Substitutions in a nanobody designed against KhpA

The target is the bacterial RNA-binding protein KhpA.

Target sequence: MADQVEDIVSLVESVVVPLIDYPDEFEIVGNETDGTLLVEMRVNPEDAGKVIGRQGRVIKAIRTLARAAASRANMHVEVELLD

Starting nanobody, numbered sequentially along the chain: QVQLVESGGGLVQAGGSLRLSCAVSGRTSIILVMGWFRQAPGKEREFVAGISLVGGGTYVADSAKGRFTISRDNAKNSVYLQMDSLKPEDTALYYCAASQRYSLRRISKTEGYDYWGQGTQVTVSS

Folding the sequences together gives this model.
């Protein structure tokens, strides 16, 4: 049970870190309320475009994977990249 | 809320061993990092060891490297600090700490941690 947030956050981290040039500046937080998990992350500003991707395609893919994983845990997830 | 309860402290002779435990309760699902800190009288709280629950990485302060090992129970509600080859300078109040944030830059910093236990005393006699 405690692993569900950990697993979703680990999935997001495992996708994002290989895309960025400054992994030491990666930060991620998960906050769960009423079955909704808000995943918020920060990266070096020079890496933000790599995580978003053209027309938002990369961040949309990350959200899709996170939602699939959260569904197995009966959770709703929102993934946000913070400025 | 998250609650942390340390145990396993005590009096031990130099060269001896102790194993500290930190039991985590409450909203444990949001915790991504656990750490151990210590504070001797009149000194600042200093980092001893940390473990990331994201990816399982462990981190040990230079003063404890090779002597202390941090580990996690598969139940994921407890973290342990195995302390070997203890020295009198290891005497301190040992705190368990937990964070909702995974950040490599902050794992060794007190401000990187949201929740703290009350501490367990370790006293190493010569």
């Amino acid at each position: 049970m405690a692993d569900q947030v950990e697993d979703i956050v680990s999935l997001v981290e495992s996708v994002v870190v290989p895309l960025i040039d400054y992994p030491d500046e990666f930060e991620i937080v998960g906050n769960e309320t009423d079955g909704t998990l808000l995943v918020e992350m920060r990266v070096n500003p020079e890496d933000a475009g790599k995580v978003i991707g053209r027309q938002g395609r990369v961040i949309k893919a990350i959200r899709t994977l996170a939602r699939a994983a959260a569904s197995r845990a009966n959770m709703h997830v929102e993934v946000e990249l913070l400025d | 809320q998250v609650q942390l309860v340390e145990s396993g402290g005590g009096l031990v002779q130099a060269g001896g061993s102790l194993r500290l435990s930190c039991a985590v309760s409450g909203r444990t699902s949001i915790i991504l990092v656990m750490g151990w800190f210590r504070q001797a009288p009149g000194k600042e709280r200093e980092f001893v060891a940390g473990i990331s629950l994201v990816g399982g990485g462990t981190y040990v302060a230079d003063s404890a490297k090779g002597r202390f090992t941090i580990s996690r129970d598969n139940a994921k509600n407890s973290v342990y600090l195995q302390m070997d080859s203890l020295k009198p300078e290891d005497t301190a109040l040992y705190y368990c700490a937990a964070s909702q944030r995974y950040s490599l830059r902050r794992i060794s910093k007190t401000e990187g941690y949201d929740y703290w236990g009350q501490g367990t005393q370790v006293t190493v006699s010569s």

All structures and binding changes described here are computational predictions rather than measurements.

1. The mutant with arginine in place of the binder's Leu53 is predicted to bind less tightly than the baseline, here the starting nanobody. Leu53, in CDR2, only grazes Glu6 and Ser10 of a target helix. Arginine could in principle pair with that glutamate, but the mutant has no reliably modelled position on the target, so contacts cannot explain the loss.

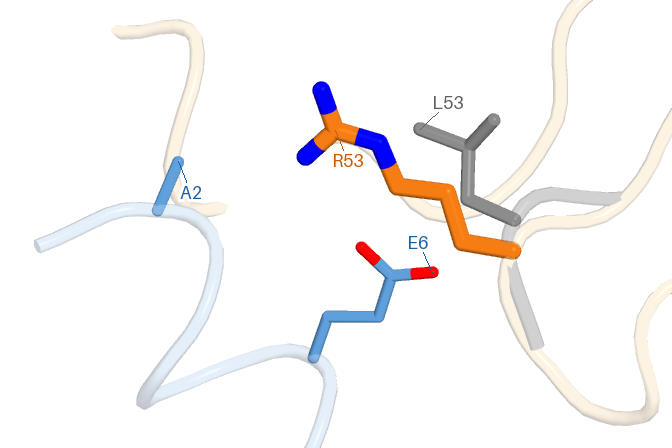
Arginine in place of Leu53 near target Ala2 and Glu6, with the old side chain gray, the new one orange and target residues blue. Dashes in these pictures mark polar contacts in a single prediction; the discussion ignores those that don't recur across predictions.

2. For glutamate in place of Gln100 in CDR3, predicted binding improves. The glutamine lightly touches the target strand from Ile28 to Asn31, and the glutamate brushes only Ile28 and Val29. Meanwhile, the binder's Leu32 gains packing against target Val29, so the benefit may come indirectly, through a better nonpolar fit. This mutant becomes the baseline.

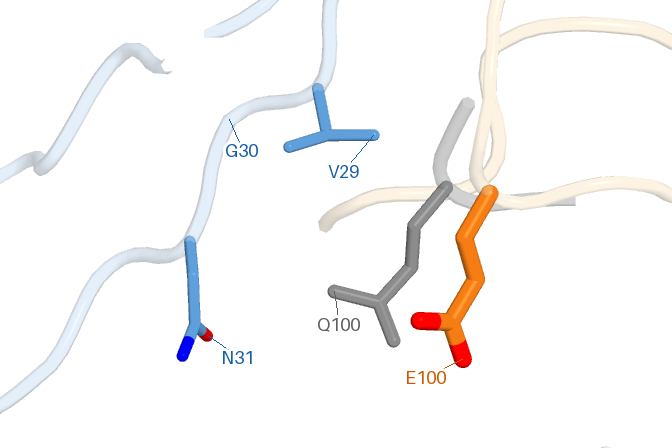
Glutamate in place of Gln100, with target Val29, Gly30 and Asn31.

3. With methionine in place of Leu53, the binder's modelled hold on the target loosens greatly. The leucine's slight contact with target Glu6 and Ser10 gives way to a complex with no dependable arrangement. Methionine is nonpolar too, but unbranched and more flexible, which suggests that leucine's shape matters, perhaps in supporting CDR2. Leu53 stays.

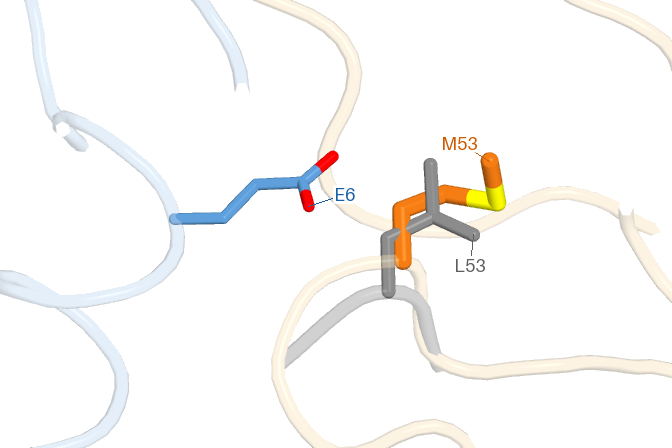
Methionine in place of Leu53, laid onto the earlier design's pose, with target Glu6.

4. In the mutant with arginine in place of Ile31 and methionine in place of Leu53, predicted recognition of the target is much poorer. Ile31, in CDR1, lies at the edge of target Glu6, as does Leu53, and the mutant cannot be placed with confidence. The methionine alone already causes a large loss, so the arginine's effect is unknown. Neither is kept.

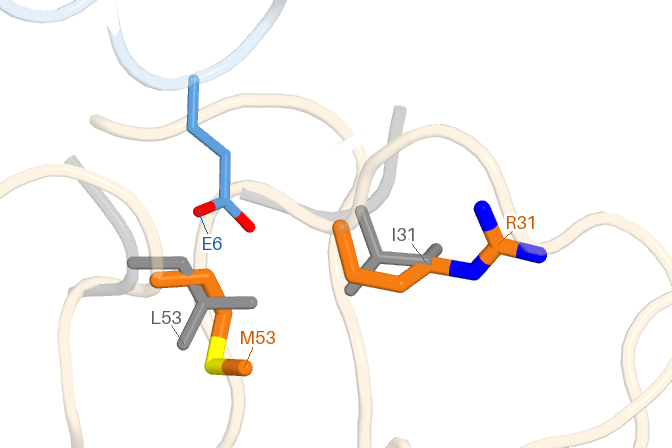
Arginine in place of Ile31 and methionine in place of Leu53, laid onto the earlier design's pose, with target Glu6.

5. Taken together, arginine in place of Leu53 and phenylalanine in place of Arg101 are expected to make binding far weaker. In the baseline, Arg101 of CDR3 lies against target Glu27 and Val29 and forms a salt bridge with Glu27, although it is also near the like-charged target Arg42. Phenylalanine cannot supply that bridge, but the mutant's position is uncertain and Arg53 is unfavorable in mutant 1, so the loss cannot be apportioned. Both are discarded.

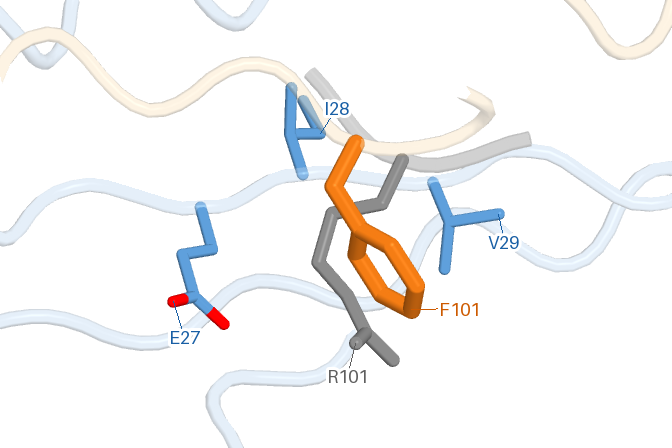
Phenylalanine in place of Arg101, with target Glu27, Ile28 and Val29.

6. For asparagine in place of Gly55 in CDR2, computed binding improves greatly. Glycine has no side chain and only skims target Ser10, whereas the asparagine amide can donate a hydrogen bond to a carboxylate and does so with target Glu13. The binder's Val54 also gains a backbone hydrogen bond to Ser10, while its Tyr102 stops packing against Glu13. The two new bonds plausibly anchor CDR2 on the helix, and this mutant becomes the baseline.

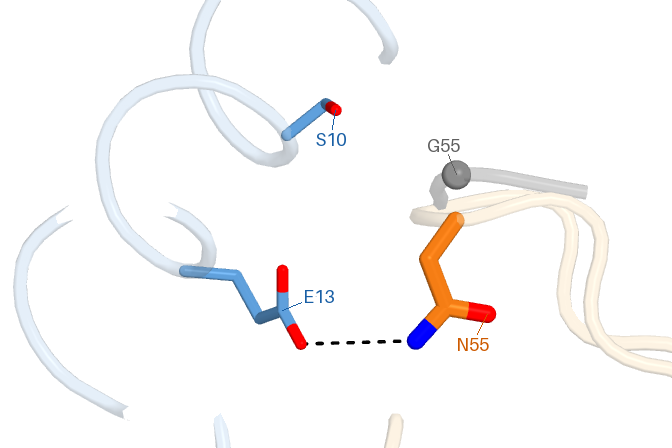
Asparagine in place of Gly55, with target Ser10 and Glu13.

7. With phenylalanine in place of both Arg101 and Tyr102, the predicted hold on the target loosens sharply. Phe101 still rests on target Val29 but loses the packing and salt bridge with Glu27. Phe102 keeps the tyrosine's packing and backbone hydrogen bond with target Ile28, but leans on Glu13 instead of Phe26. The missing charge pair is a likely cost, although the two substitutions are not separated. The baseline stands.

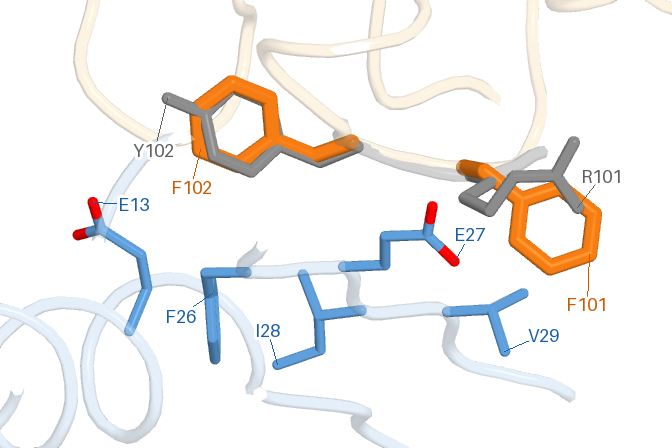
Phenylalanine in place of Arg101 and Tyr102, with target Glu13, Phe26, Glu27, Ile28 and Val29.

8. In the mutant with threonine in place of Ile30 in CDR1, modelled recognition is poorer. Isoleucine makes glancing contact with target Gly30 and Asn31, and threonine does the same while also brushing Glu32. So small a difference explains little, though the smaller, more polar side chain may bury less nonpolar surface. Ile30 is retained.

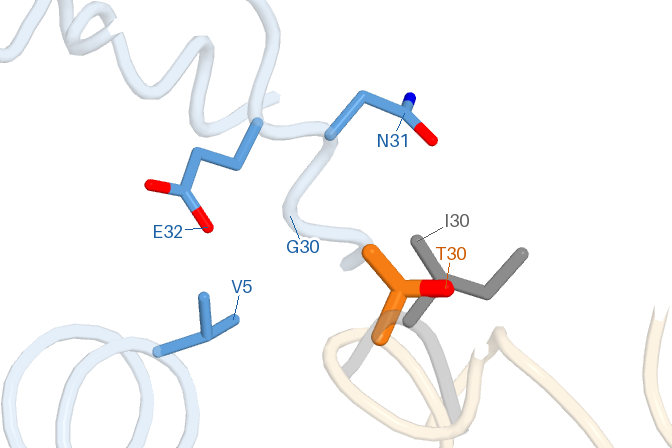
Threonine in place of Ile30, with target Val5, Gly30, Asn31 and Glu32.

9. Methionine in place of Ser103 in CDR3 is predicted to make the nanobody bind far less tightly. Serine sits against target Glu27 and hydrogen-bonds to it. Methionine loses that bond and extends across both Glu25 and Glu27. A long nonpolar side chain probably suits this acidic patch poorly, crowding the carboxylates and shielding them from water. It is not adopted.

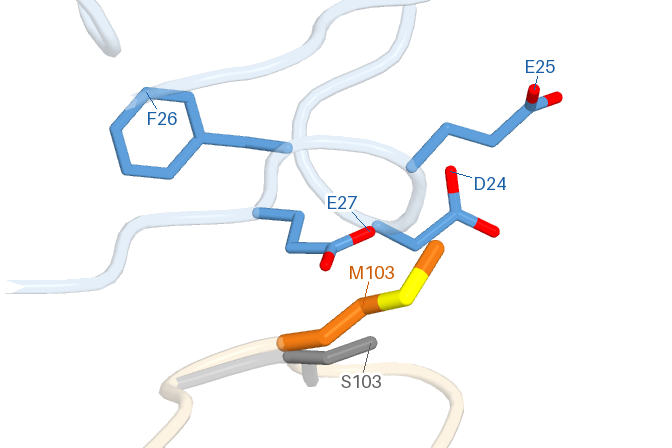
Methionine in place of Ser103, with target Asp24, Glu25, Phe26 and Glu27.

10. For proline in place of Ile31 and phenylalanine in place of Val54, predicted binding deteriorates severely. Ile31 only grazes target Glu6, but Val54 nestles against Val9, Ser10 and Glu13 of the target helix, with a backbone hydrogen bond to Ser10. No trustworthy arrangement emerges for the mutant. The ring may be too large for the valine's place, or proline may distort CDR1, and both are dropped.

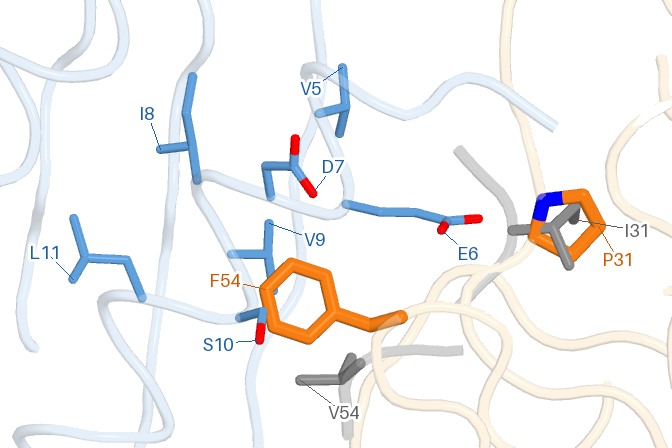
Proline in place of Ile31 and phenylalanine in place of Val54, laid onto the earlier design's pose, with target Val5 through Leu11.

11. With glutamate in place of Ser108 in CDR3, the computed hold on the target tightens. Neither side chain makes lasting contact with the target, and the only contact gained is a seemingly unfavorable approach of the binder's Arg101 to target Arg42. The contacts therefore do not explain the gain, which might arise within the arginine-rich loop itself. This mutant becomes the baseline.

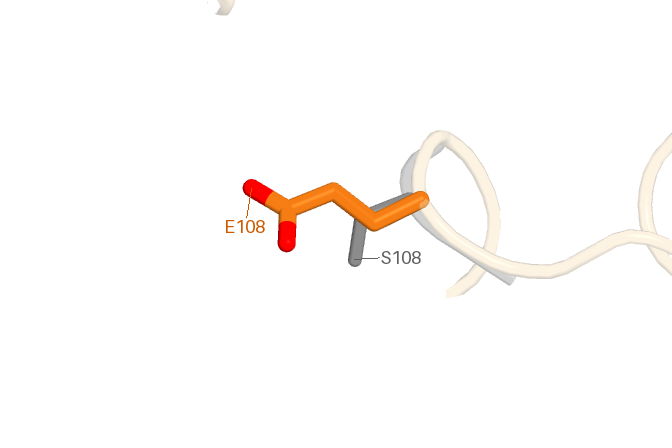
Glutamate in place of Ser108, with no target residue close enough to be drawn.

12. In the mutant with leucine in place of Met34 in CDR1, predicted recognition is poorer. Neither residue steadily touches the target, and the changes elsewhere look helpful: the binder's Arg27 hydrogen-bonds to target Asn31, its Val54 packs against target Val9, and its Arg101 is no longer near target Arg42. The loss may instead reflect altered packing inside the nanobody. Met34 stays.

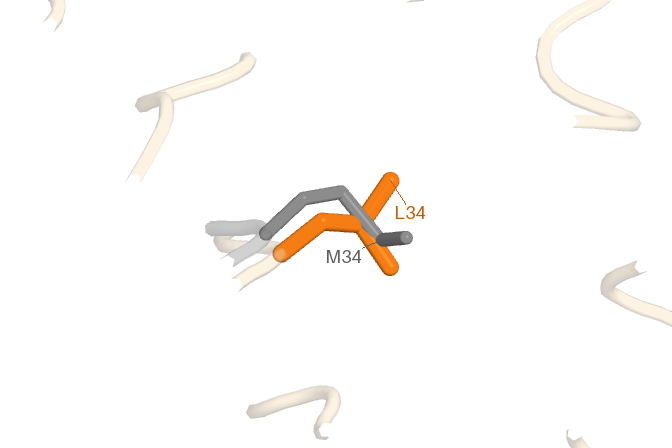
Leucine in place of Met34, with no target residue close enough to be drawn.

13. The mutant with serine in place of Ile30 and proline in place of Thr110 is expected to bind less tightly than the baseline. Where isoleucine only brushes target Gly30, serine hydrogen-bonds to its backbone and to Asn31, and the binder's Val54 packs against target Val9. Position 110, in CDR3, has no steady target contact in either form. The added bonds do not account for a loss, which could stem from the proline or, as in mutant 8, from giving up isoleucine. Neither substitution is kept.

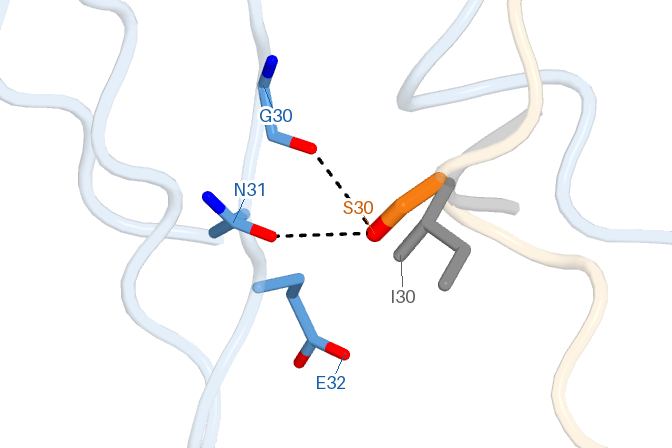
Serine in place of Ile30, with target Gly30, Asn31 and Glu32.

14. For arginine in place of Ser29 and alanine in place of Ser103, modelled binding improves. Ser29, in CDR1, has no persistent target contact, whereas the longer arginine reaches target Asn31 and hydrogen-bonds to it. Ala103 gives up the serine's hydrogen bond to target Glu27 but stays packed against it, and the binder's Val54 gains packing on target Val9. Neither substitution can be credited separately, but comparison with mutant 9 suggests that small size matters more than the hydroxyl at position 103. Both enter the baseline.

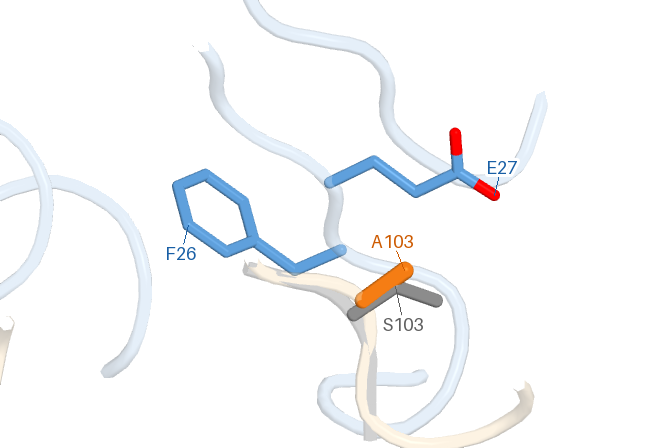
Alanine in place of Ser103, with target Phe26 and Glu27.

15. With asparagine in place of Leu53, the predicted hold on the target loosens. Unlike the lightly touching leucine, asparagine packs against target Glu6 and hydrogen-bonds to it, and the binder's Arg106 gains a salt bridge with target Glu27. However, in CDR2, Val54 loses its packing on target Val9 and Asn55 its bond to target Glu13. As with arginine and methionine, replacing leucine may unsettle the loop, and Leu53 is retained.

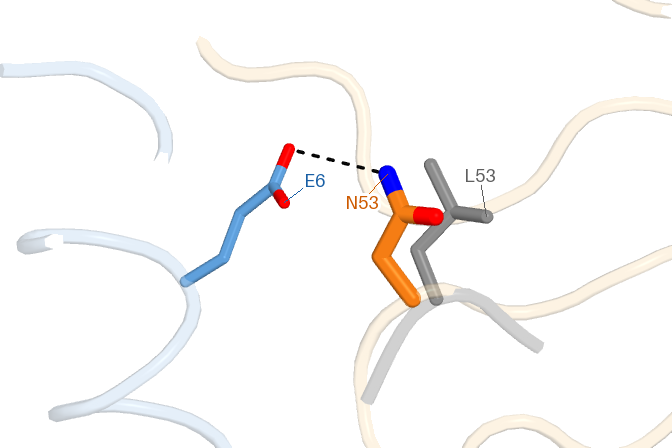
Asparagine in place of Leu53, with target Glu6.

16. In the mutant with leucine in place of Tyr102, computed recognition is poorer. Leucine preserves the packing and backbone hydrogen bond with target Ile28 but loses the tyrosine's contact with target Phe26. The phenylalanine in mutant 7 also loses that contact, suggesting that the full tyrosine side chain fits this site best. Tyr102 stays.

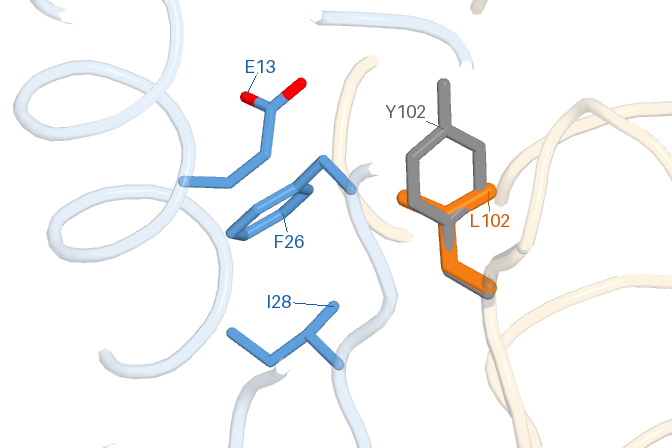
Leucine in place of Tyr102, with target Glu13, Phe26 and Ile28.

The best design is mutant 14, which carries Arg29, Asn55, Glu100, Ala103 and Glu108. It is predicted to bind far better than the starting nanobody, with a confidently modelled interface.

Final sequence: QVQLVESGGGLVQAGGSLRLSCAVSGRTRIILVMGWFRQAPGKEREFVAGISLVNGGTYVADSAKGRFTISRDNAKNSVYLQMDSLKPEDTALYYCAASERYALRRIEKTEGYDYWGQGTQVTVSS

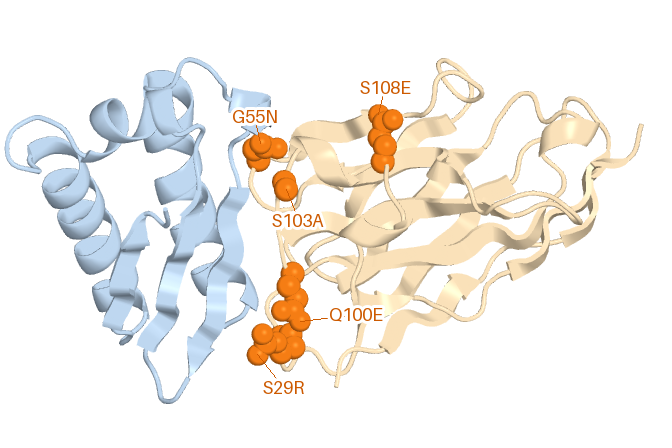
The whole final complex, with the target pale blue, the binder pale orange and the side chains that differ from the start as orange spheres.

The predictions favor a binder that covers the nonpolar parts of the target's helix and neighboring strand and meets their acidic residues with arginines and hydrogen-bond donors. On the helix, the binder's compact Val54 fits against target Val9, Ser10 and Glu13, its Asn55 bonds to Glu13, and its Arg27 and framework Arg72 pair with Glu6. In CDR1, nonpolar Ile30 covers target Val5, Gly30 and Asn31, Leu32 covers target Val9, Ile28 and Val29, and Arg29 reaches target Asn31.

In CDR3, the predictions favor Tyr102 against target Phe26 and Ile28, with a backbone hydrogen bond to the latter, and a small residue at position 103. Arg101 and Arg105 pair with target Glu27 and Glu25, respectively, while Leu104 rests on target Asp24. Glutamate is preferred at binder positions 100 and 108, despite little or no direct contact.

The predictions disfavor replacing the binder's Leu53 or Met34, putting a small polar residue at position 30 or a long nonpolar one at 103, and trading Tyr102 for leucine. Phenylalanine at 54 or 101 is also suspect, though seen only in double mutants. A new hydrogen bond does not by itself ensure better predicted binding, particularly when it comes at the expense of CDR2's contacts with the target helix.